A tryptophan on a strand of spore coat protein E, from Alicyclobacillaceae, marked the site for this design. Around it lay a second tryptophan, a pair of glycines and a run of mostly polar residues, and against them sat a helical minibinder of 74 residues.

The target sequence: MAHFDKDVRCREIYTQAVCGKGSKYSQTTYTIRPANRPSTIGGCWVMNHSCNAELVGDFVEVHGRFDVNVWYSYGGNTETAVAKDSVSYVQQIPIRELDPYCSREGMEVKVRVLQQPNCLDATVVDGGNEILVRVEKELAVELMGRTKIYVLVCDPPKEKEDDHLLEDDDIFEEEDFED

The starting binder: GKDWENIRRQVRKLAKEFNISEENLKEILKLLDKIEEAGGDYRQALNELKAFVRDKLKAGIAMQVIEFVEFLLQ

Here is the predicted structure of the unmutated complex.
Amino acid sequence: MAHFDKDVRCREIYTQAVCGKGSKYSQTTYTIRPANRPSTIGGCWVMNHSCNAELVGDFVEVHGRFDVNVWYSYGGNTETAVAKDSVSYVQQIPIRELDPYCSREGMEVKVRVLQQPNCLDATVVDGGNEILVRVEKELAVELMGRTKIYVLVCDPPKEKEDDHLLEDDDIFEEEDFED
Amino acid sequence: GKDWENIRRQVRKLAKEFNISEENLKEILKLLDKIEEAGGDYRQALNELKAFVRDKLKAGIAMQVIEFVEFLLQ
């Protein structure tokens, strides 16, 4: 190209930015032992989810925990109870599109919950002494670090040449400044 | 006939598990009384309970409370 438009310039800047991303959907089965032999499973819910993440090589490890609750009937459907368990997990999420200019020193990992852990189903198994719970979740991670990017910088559009002069030369309102 | 004393007892047990406030539990129990008083035509009273619970509780908890009450009423 023999000529470039001078209104567009490429400028190098250093900034904190997202240097990489990843996400992962998962389903995991957990076993909960109820205090009573269930007659009917009524419902399941998850609460108190918290997690944090760290970068390990080319993967992010997310360490999290949540509480699983299953309400059920027993005693010929005359009584109800809640079976509870606290679950800890470790999930690896691969990073895609890593920015080669991003400094590994001081890089921070952020985790965002796209879909909170929630129950898909709960079923009584093995003679009625256990409840299997399937929990789904989706997590996203981002790497944040110092990087170098190139931006296109344009001159601001000129007001229509209006005129011109309107600045009327003048006399400008420079004196019309807020004093 | 339904055992309404047991139904209220089970609702109180569930409310503890969901950390439902005493104020909200009192209103839920009051709405259960309306359902009991309505007898066979309790659809409007049940809808009032569902509306209250959806308005005051987190959505996931509200759904579980509604399903729990419907289980107890069947």

All structures and verdicts on binding came from computed interfaces, and none was checked by experiment.

The binder started with two helices on the target. On helix 1, N6 hydrogen-bonded to the backbone of target T78, while R9, Q10 and K13 gathered around target E79. Binder E17 reached target V82 and K84, and binder F18 leaned on target W45. From helix 4, Q64, F68 and F71 surrounded that first tryptophan, target W71. Each round made substitutions in the best design so far, the parent.

Round 1, R9F+Q10S+K13A+E17D, was predicted to destabilize the complex severely. Binder R9 and K13 had formed salt bridges with target E79, Q10 had hydrogen-bonded to it, and E17 had paired with target K84. The variant could not be placed reliably, plausibly because it removed both positive charges and shortened the other two side chains.

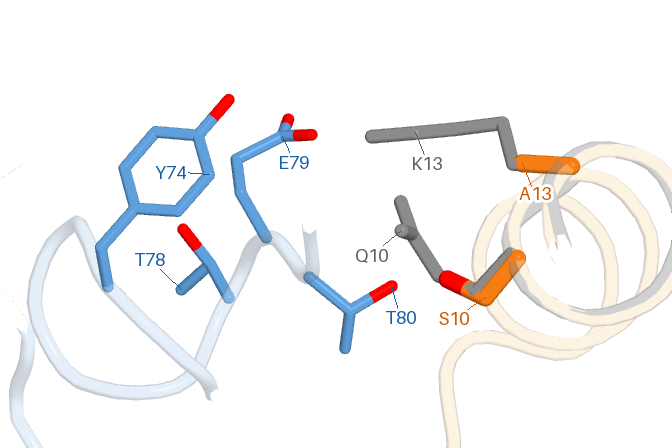
Q10S and K13A near target E79 and T80, with old side chains gray, new ones orange and target residues blue. Throughout, dashed lines are the polar contacts of just the one model drawn; only those that persist from model to model count as bonds in the text.

In round 2, Q10N+K13Q+F18W+Q64S was expected to hurt badly. Binder Q10 and K13 had bonded to the target backbone at T80, and Q64 at C44, while F18 rested on target W45. No dependable pose emerged. Shorter polar side chains may have fallen short of their partners, though the blame could not be divided.

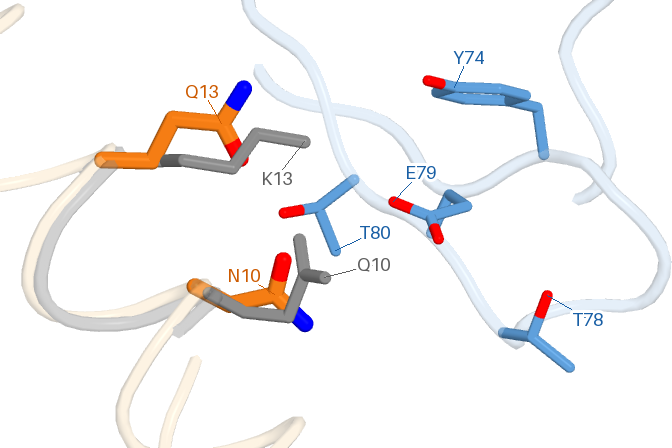
Q10N and K13Q, overlaid on the parent's pose, beside target E79 and T80.

Round 3 tried F18L+F68W, and the prediction was a much less stable complex. The binder's phenylalanines had covered target W45 and W71, respectively. Both replacements were still hydrophobic, and with no trustworthy placement, the contacts left the loss unexplained.

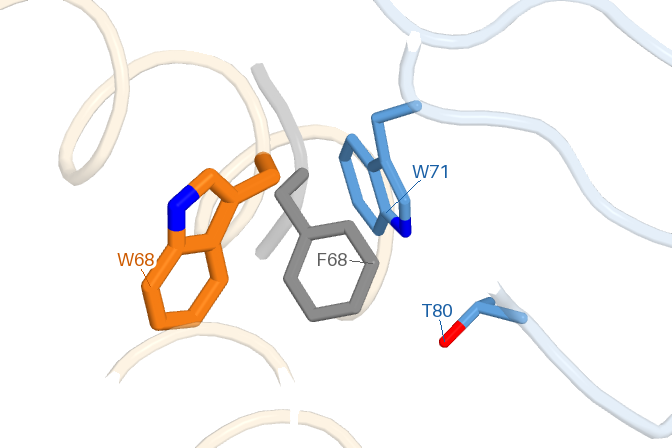
F68W beside target W71 and T80.

K13H+F71L, in round 4, was expected to hurt greatly, and its position on the target was uncertain. Histidine, shorter than lysine and mostly neutral, probably made a poor partner for target E79. Leucine lacked the broad ring that binder F71 had spread across target T40, W71, S73 and N77.

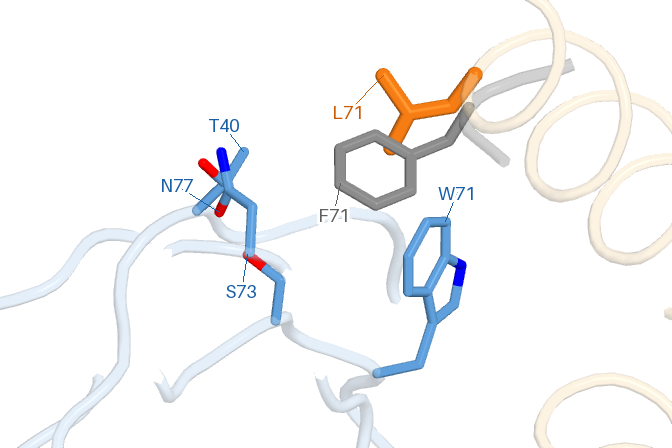
F71L, overlaid on the parent's pose, among target T40, W71, S73 and N77.

Round 5 brought F18M+F68Y, which was predicted to destabilize the complex sharply. A flexible chain replaced the ring on target W45, and the ring against target W71 and T80 gained a hydroxyl. Burying an unpaired hydroxyl can be costly, but without a settled pose that remained a guess.

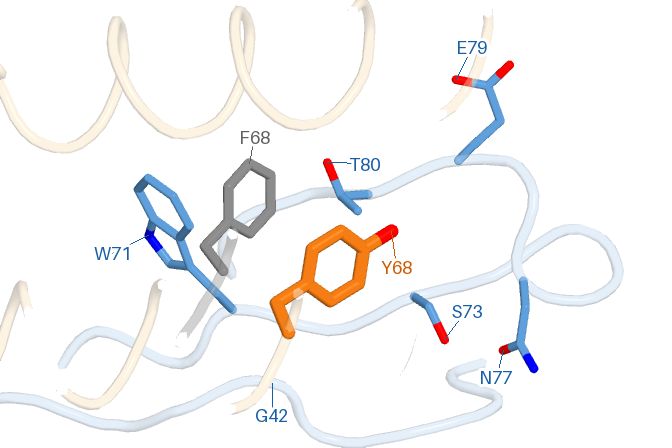
F68Y with target W71, S73, N77 and T80.

For round 6, Q10E+E37K was expected to do serious harm. Binder Q10 had hydrogen-bonded to target E79 and T80, whereas E37, on helix 2, had no lasting contact. No convincing arrangement was found. The likelier culprit was the new glutamate, which gave up the amide's hydrogen-bond donor and brought negative charge toward target E79.

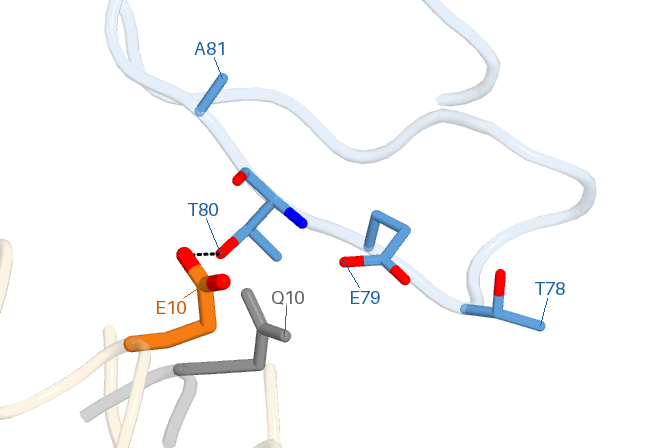
Q10E facing target T78, E79, T80 and A81.

Round 7, L14N+F18M+N19D+F68L, was predicted to stabilize the complex, and it became the parent. Binder L14 had only grazed target V82, but N14 hydrogen-bonded to target T80. M18 reached both target tryptophans, D19 in the binder's loop met target M47, and the smaller L68 stayed on target W71. Elsewhere, binder I61 gained contact with target W45, and binder F71 left target T40. No substitution could claim the gain alone, although methionine at 18, part of a losing pair earlier, evidently suited this company.

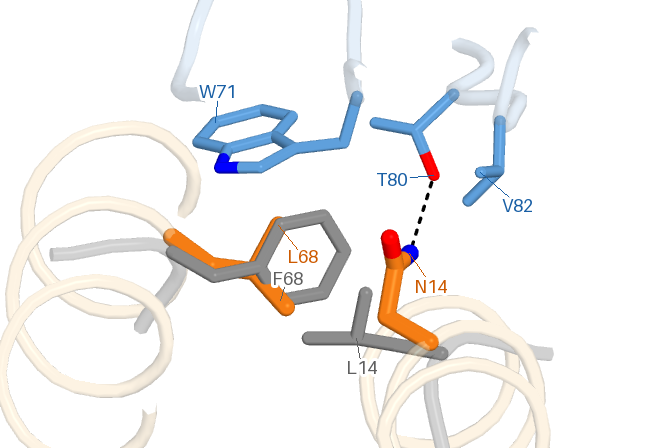
F68L and L14N beside target W71, T80 and V82.

In round 8, K13R+N14L+L68Q+F71Y was expected to hurt considerably, and it yielded no reliable pose. Leucine could not keep the bond from binder N14 to target T80, and arginine reshaped the charged group facing target E79. The other two substitutions added polarity against target W71, perhaps a poor match for its ring.

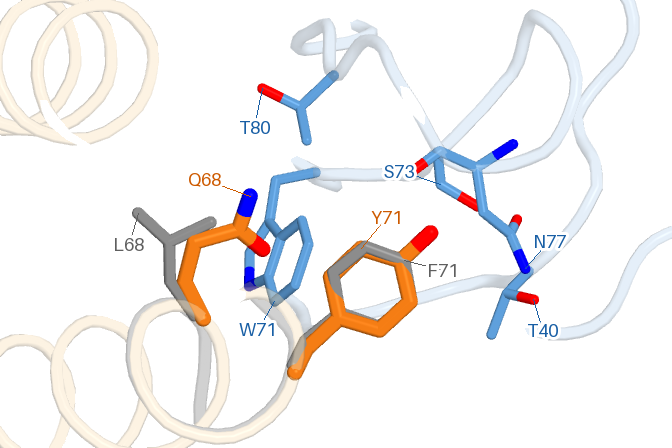
F71Y and L68Q, overlaid on the parent's pose, near target W71, S73, N77 and T80.

A large predicted destabilization followed M18K+F71H in round 9. Binder M18 had spanned target W45 and W71, and binder F71 had lain against target W71, S73 and N77. The new contacts could not be determined, but a charged chain and a smaller, polar ring presumably made worse cover for the tryptophans.

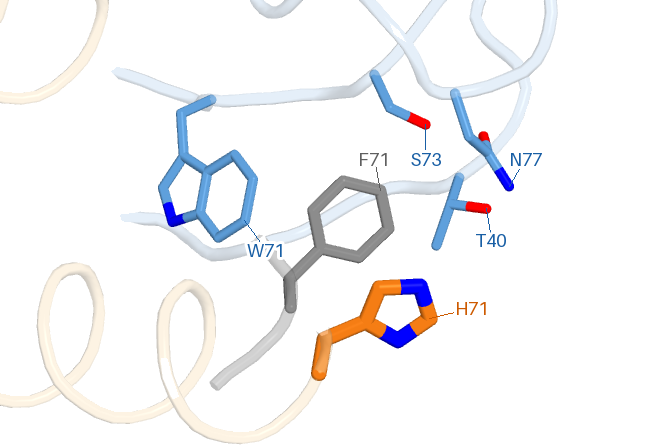
F71H, overlaid on the parent's pose, beside target W71, S73 and N77.

Round 10 combined Q10E+N14L+M18K+A38K and was expected to hurt severely. Binder A38 had made no steady contact, but the other changes repeated earlier suspects: an acid near target E79, a lost hydrogen bond to target T80 and a charge by the tryptophans. Any of these might have left the binder without a clear placement.

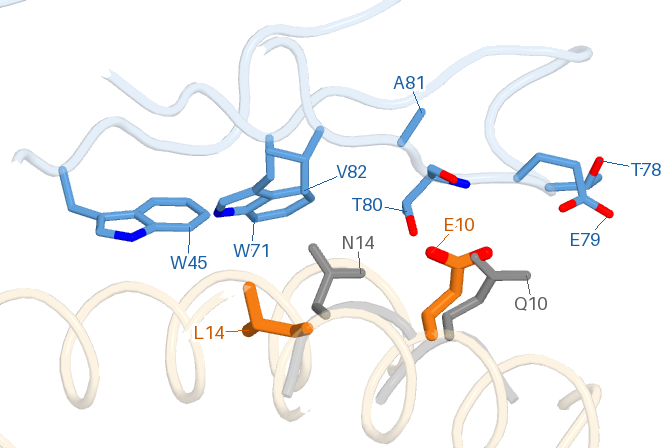
Q10E and N14L, overlaid on the parent's pose, near target E79, T80 and V82.

With R9K+N14Y, round 11 was predicted to destabilize the complex, plainly though less drastically. Binder K9 made a salt bridge with target E79, which R9 only brushed in this parent. Y14, however, traded the hydrogen bond to target T80 for packing against target V82, and binder I61 lost target W45. Those losses apparently outweighed the new charge pair.

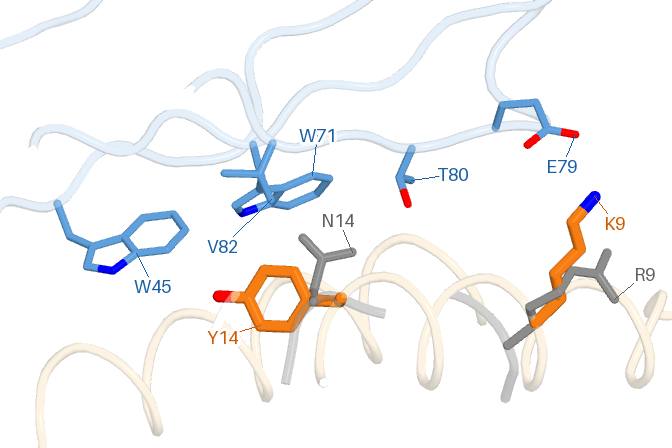
N14Y and R9K with target W45, E79, T80 and V82.

Round 12, E67Q+L68I, was expected to hurt a great deal. Binder E67 had merely skimmed target G42, G43 and W71, while L68 sat against that tryptophan. Isoleucine branches closer to the backbone and may have fitted the helix less well, but no credible pose was available to explain so large an effect.

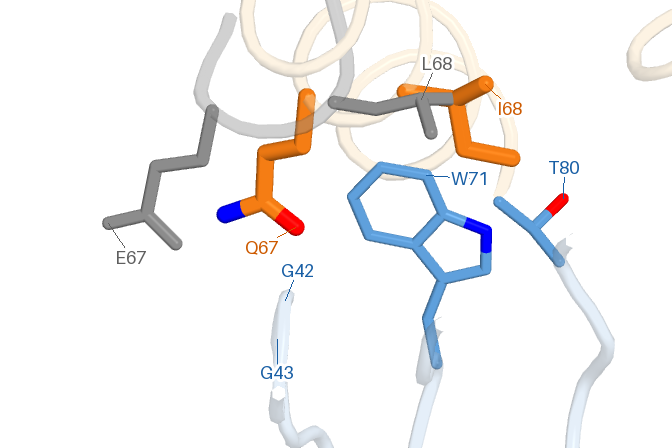
L68I and E67Q beside target G42, G43, W71 and T80.

N6S+R9K+E17M+Q64V made round 13, with a steep predicted loss of stability and an unresolved pose. Valine could not reproduce the hydrogen bonds from binder Q64 to target W71 and the C44 backbone. Methionine could not form a salt bridge with target K84, and serine may have been too short for target T78. Polar anchors on both helices were thus at risk together.

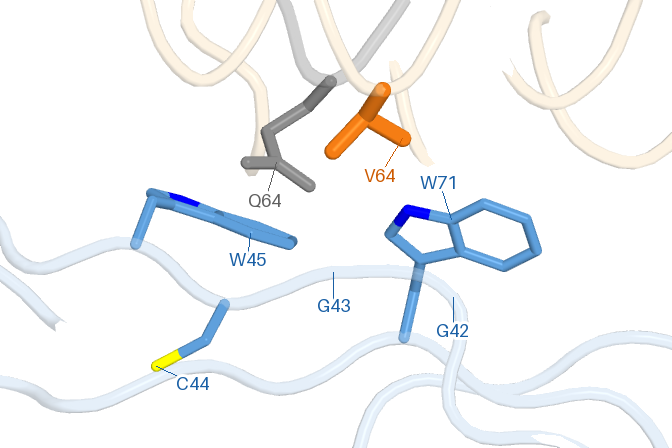
Q64V, overlaid on the parent's pose, among target G43, C44, W45 and W71.

In round 14, V53I+E67K was predicted to stabilize the complex greatly, and both substitutions passed into the new parent. Where binder E67 had hardly met the target, K67 lay against target W71. Lysine offers an aromatic ring both a hydrocarbon stem and a positive charge, which could explain the gain. Binder F71 also picked up target T80, while I61 drew back from target W45. Position 53, on helix 3, had no steady target contact before or after, but an effect within the binder could not be excluded.

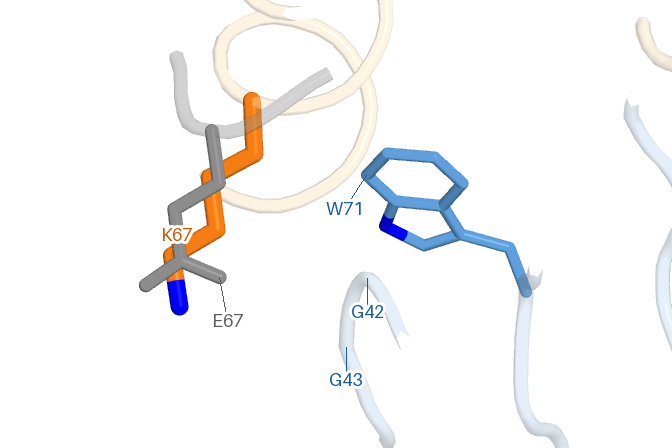
E67K beside target G42, G43 and W71.

Round 15 tested Q10E+E37K+L68F+F71Q, which was expected to hurt heavily and gave no firm placement. It repeated the pair from round 6 and removed the binder ring that touched target W71, S73, N77 and T80. Restoring phenylalanine at binder position 68 evidently did not compensate.

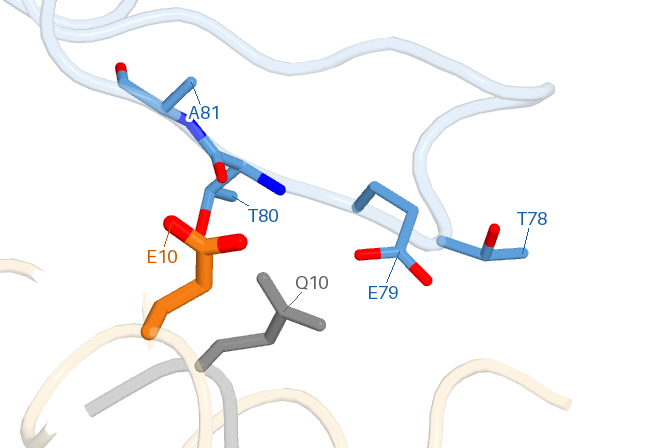
Q10E, overlaid on the parent's pose, near target E79 and T80.

The complex was predicted to be far less stable with N6E+Q10E+N14L+I61K, in round 16. Binder N6, Q10 and N14 had all offered amides to the target stretch from T78 to T80, while I61 scarcely reached target W45. The pose was uncertain, but losing those donors and adding acids near target E79 seemed a likely cause.

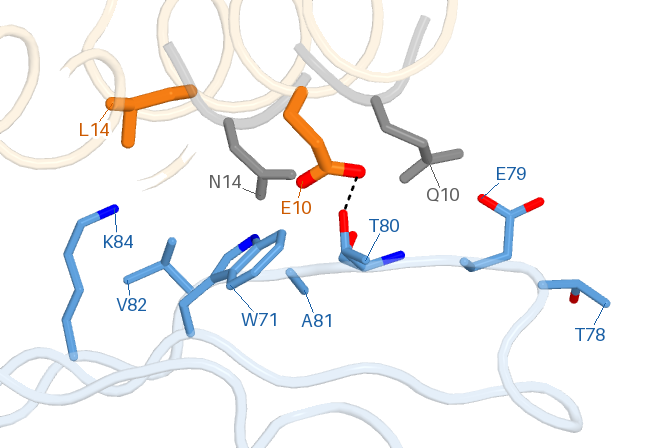
Q10E and N14L along target T78, E79, T80 and V82.

Round 17, N14T+F71Q, was expected to hurt markedly, with no dependable geometry to inspect. Binder N14 had bonded to target T80 and rested on V82, and the shorter, branched threonine may have managed neither. Glutamine again took an aromatic partner away from target W71.

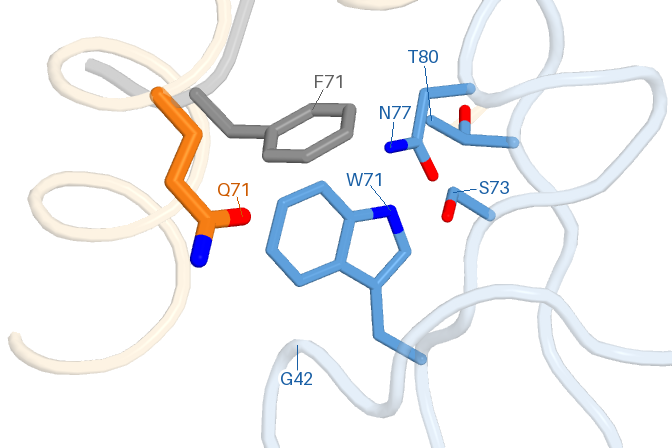
F71Q among target W71, S73, N77 and T80.

In round 18, Q64N+L68W was predicted to leave stability about the same, so the parent stayed. Binder N64 kept the packing and the bond to the target C44 backbone, but lost the hydrogen bond to target W71. W68 retained leucine's contacts and added a hydrogen bond to target T80, as neighbouring contacts shifted. Gains and losses may have cancelled. Tryptophan clearly could fit here, so its size alone was a poor explanation for round 3.

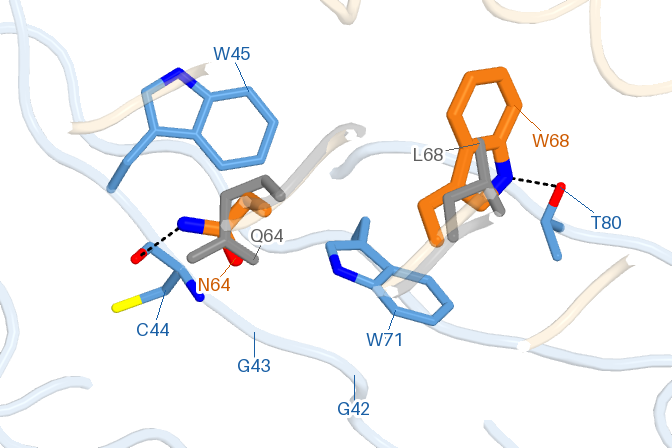
Q64N and L68W with target C44, W45, W71 and T80.

The best design was therefore the one from round 14. It carried L14N+F18M+N19D+V53I+E67K+F68L and was predicted to form a far more stable complex than the start, with a confidently modelled interface.

Its sequence: GKDWENIRRQVRKNAKEMDISEENLKEILKLLDKIEEAGGDYRQALNELKAFIRDKLKAGIAMQVIKLVEFLLQ

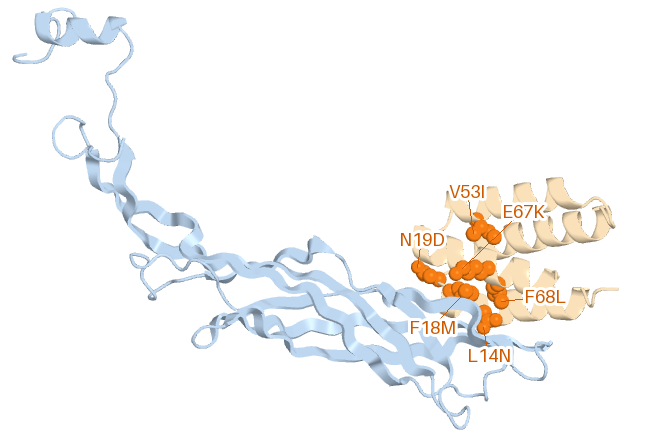
The whole final complex, target pale blue and binder pale orange, with side chains that differ from the start as orange spheres.

So what did this target want? Along helix 1, the predictions favored hydrogen-bond donors and complementary charges. Binder N6, Q10 and N14 supplied amides for target T78 through T80, R9 and K13 answered target E79, and E17 paired with target K84. Every variant that replaced binder Q10 or K13 fared much worse, always alongside other changes, and an acid at position 10 was the most repeated warning.

Around target W45 and W71, the predictions favored largely nonpolar cover: methionine at binder position 18, leucine at 68 and phenylalanine at 71, with lysine at 67 lying against target W71. An amide at binder position 64 held the target backbone at C44. Position 68 accepted more than one hydrophobic shape, depending on its neighbours, whereas no variant lacking binder F71 held up. The changes to avoid, as far as these combined substitutions could show, were removing that ring, putting lysine at binder position 18, and stripping away the donors that reached the target's backbone.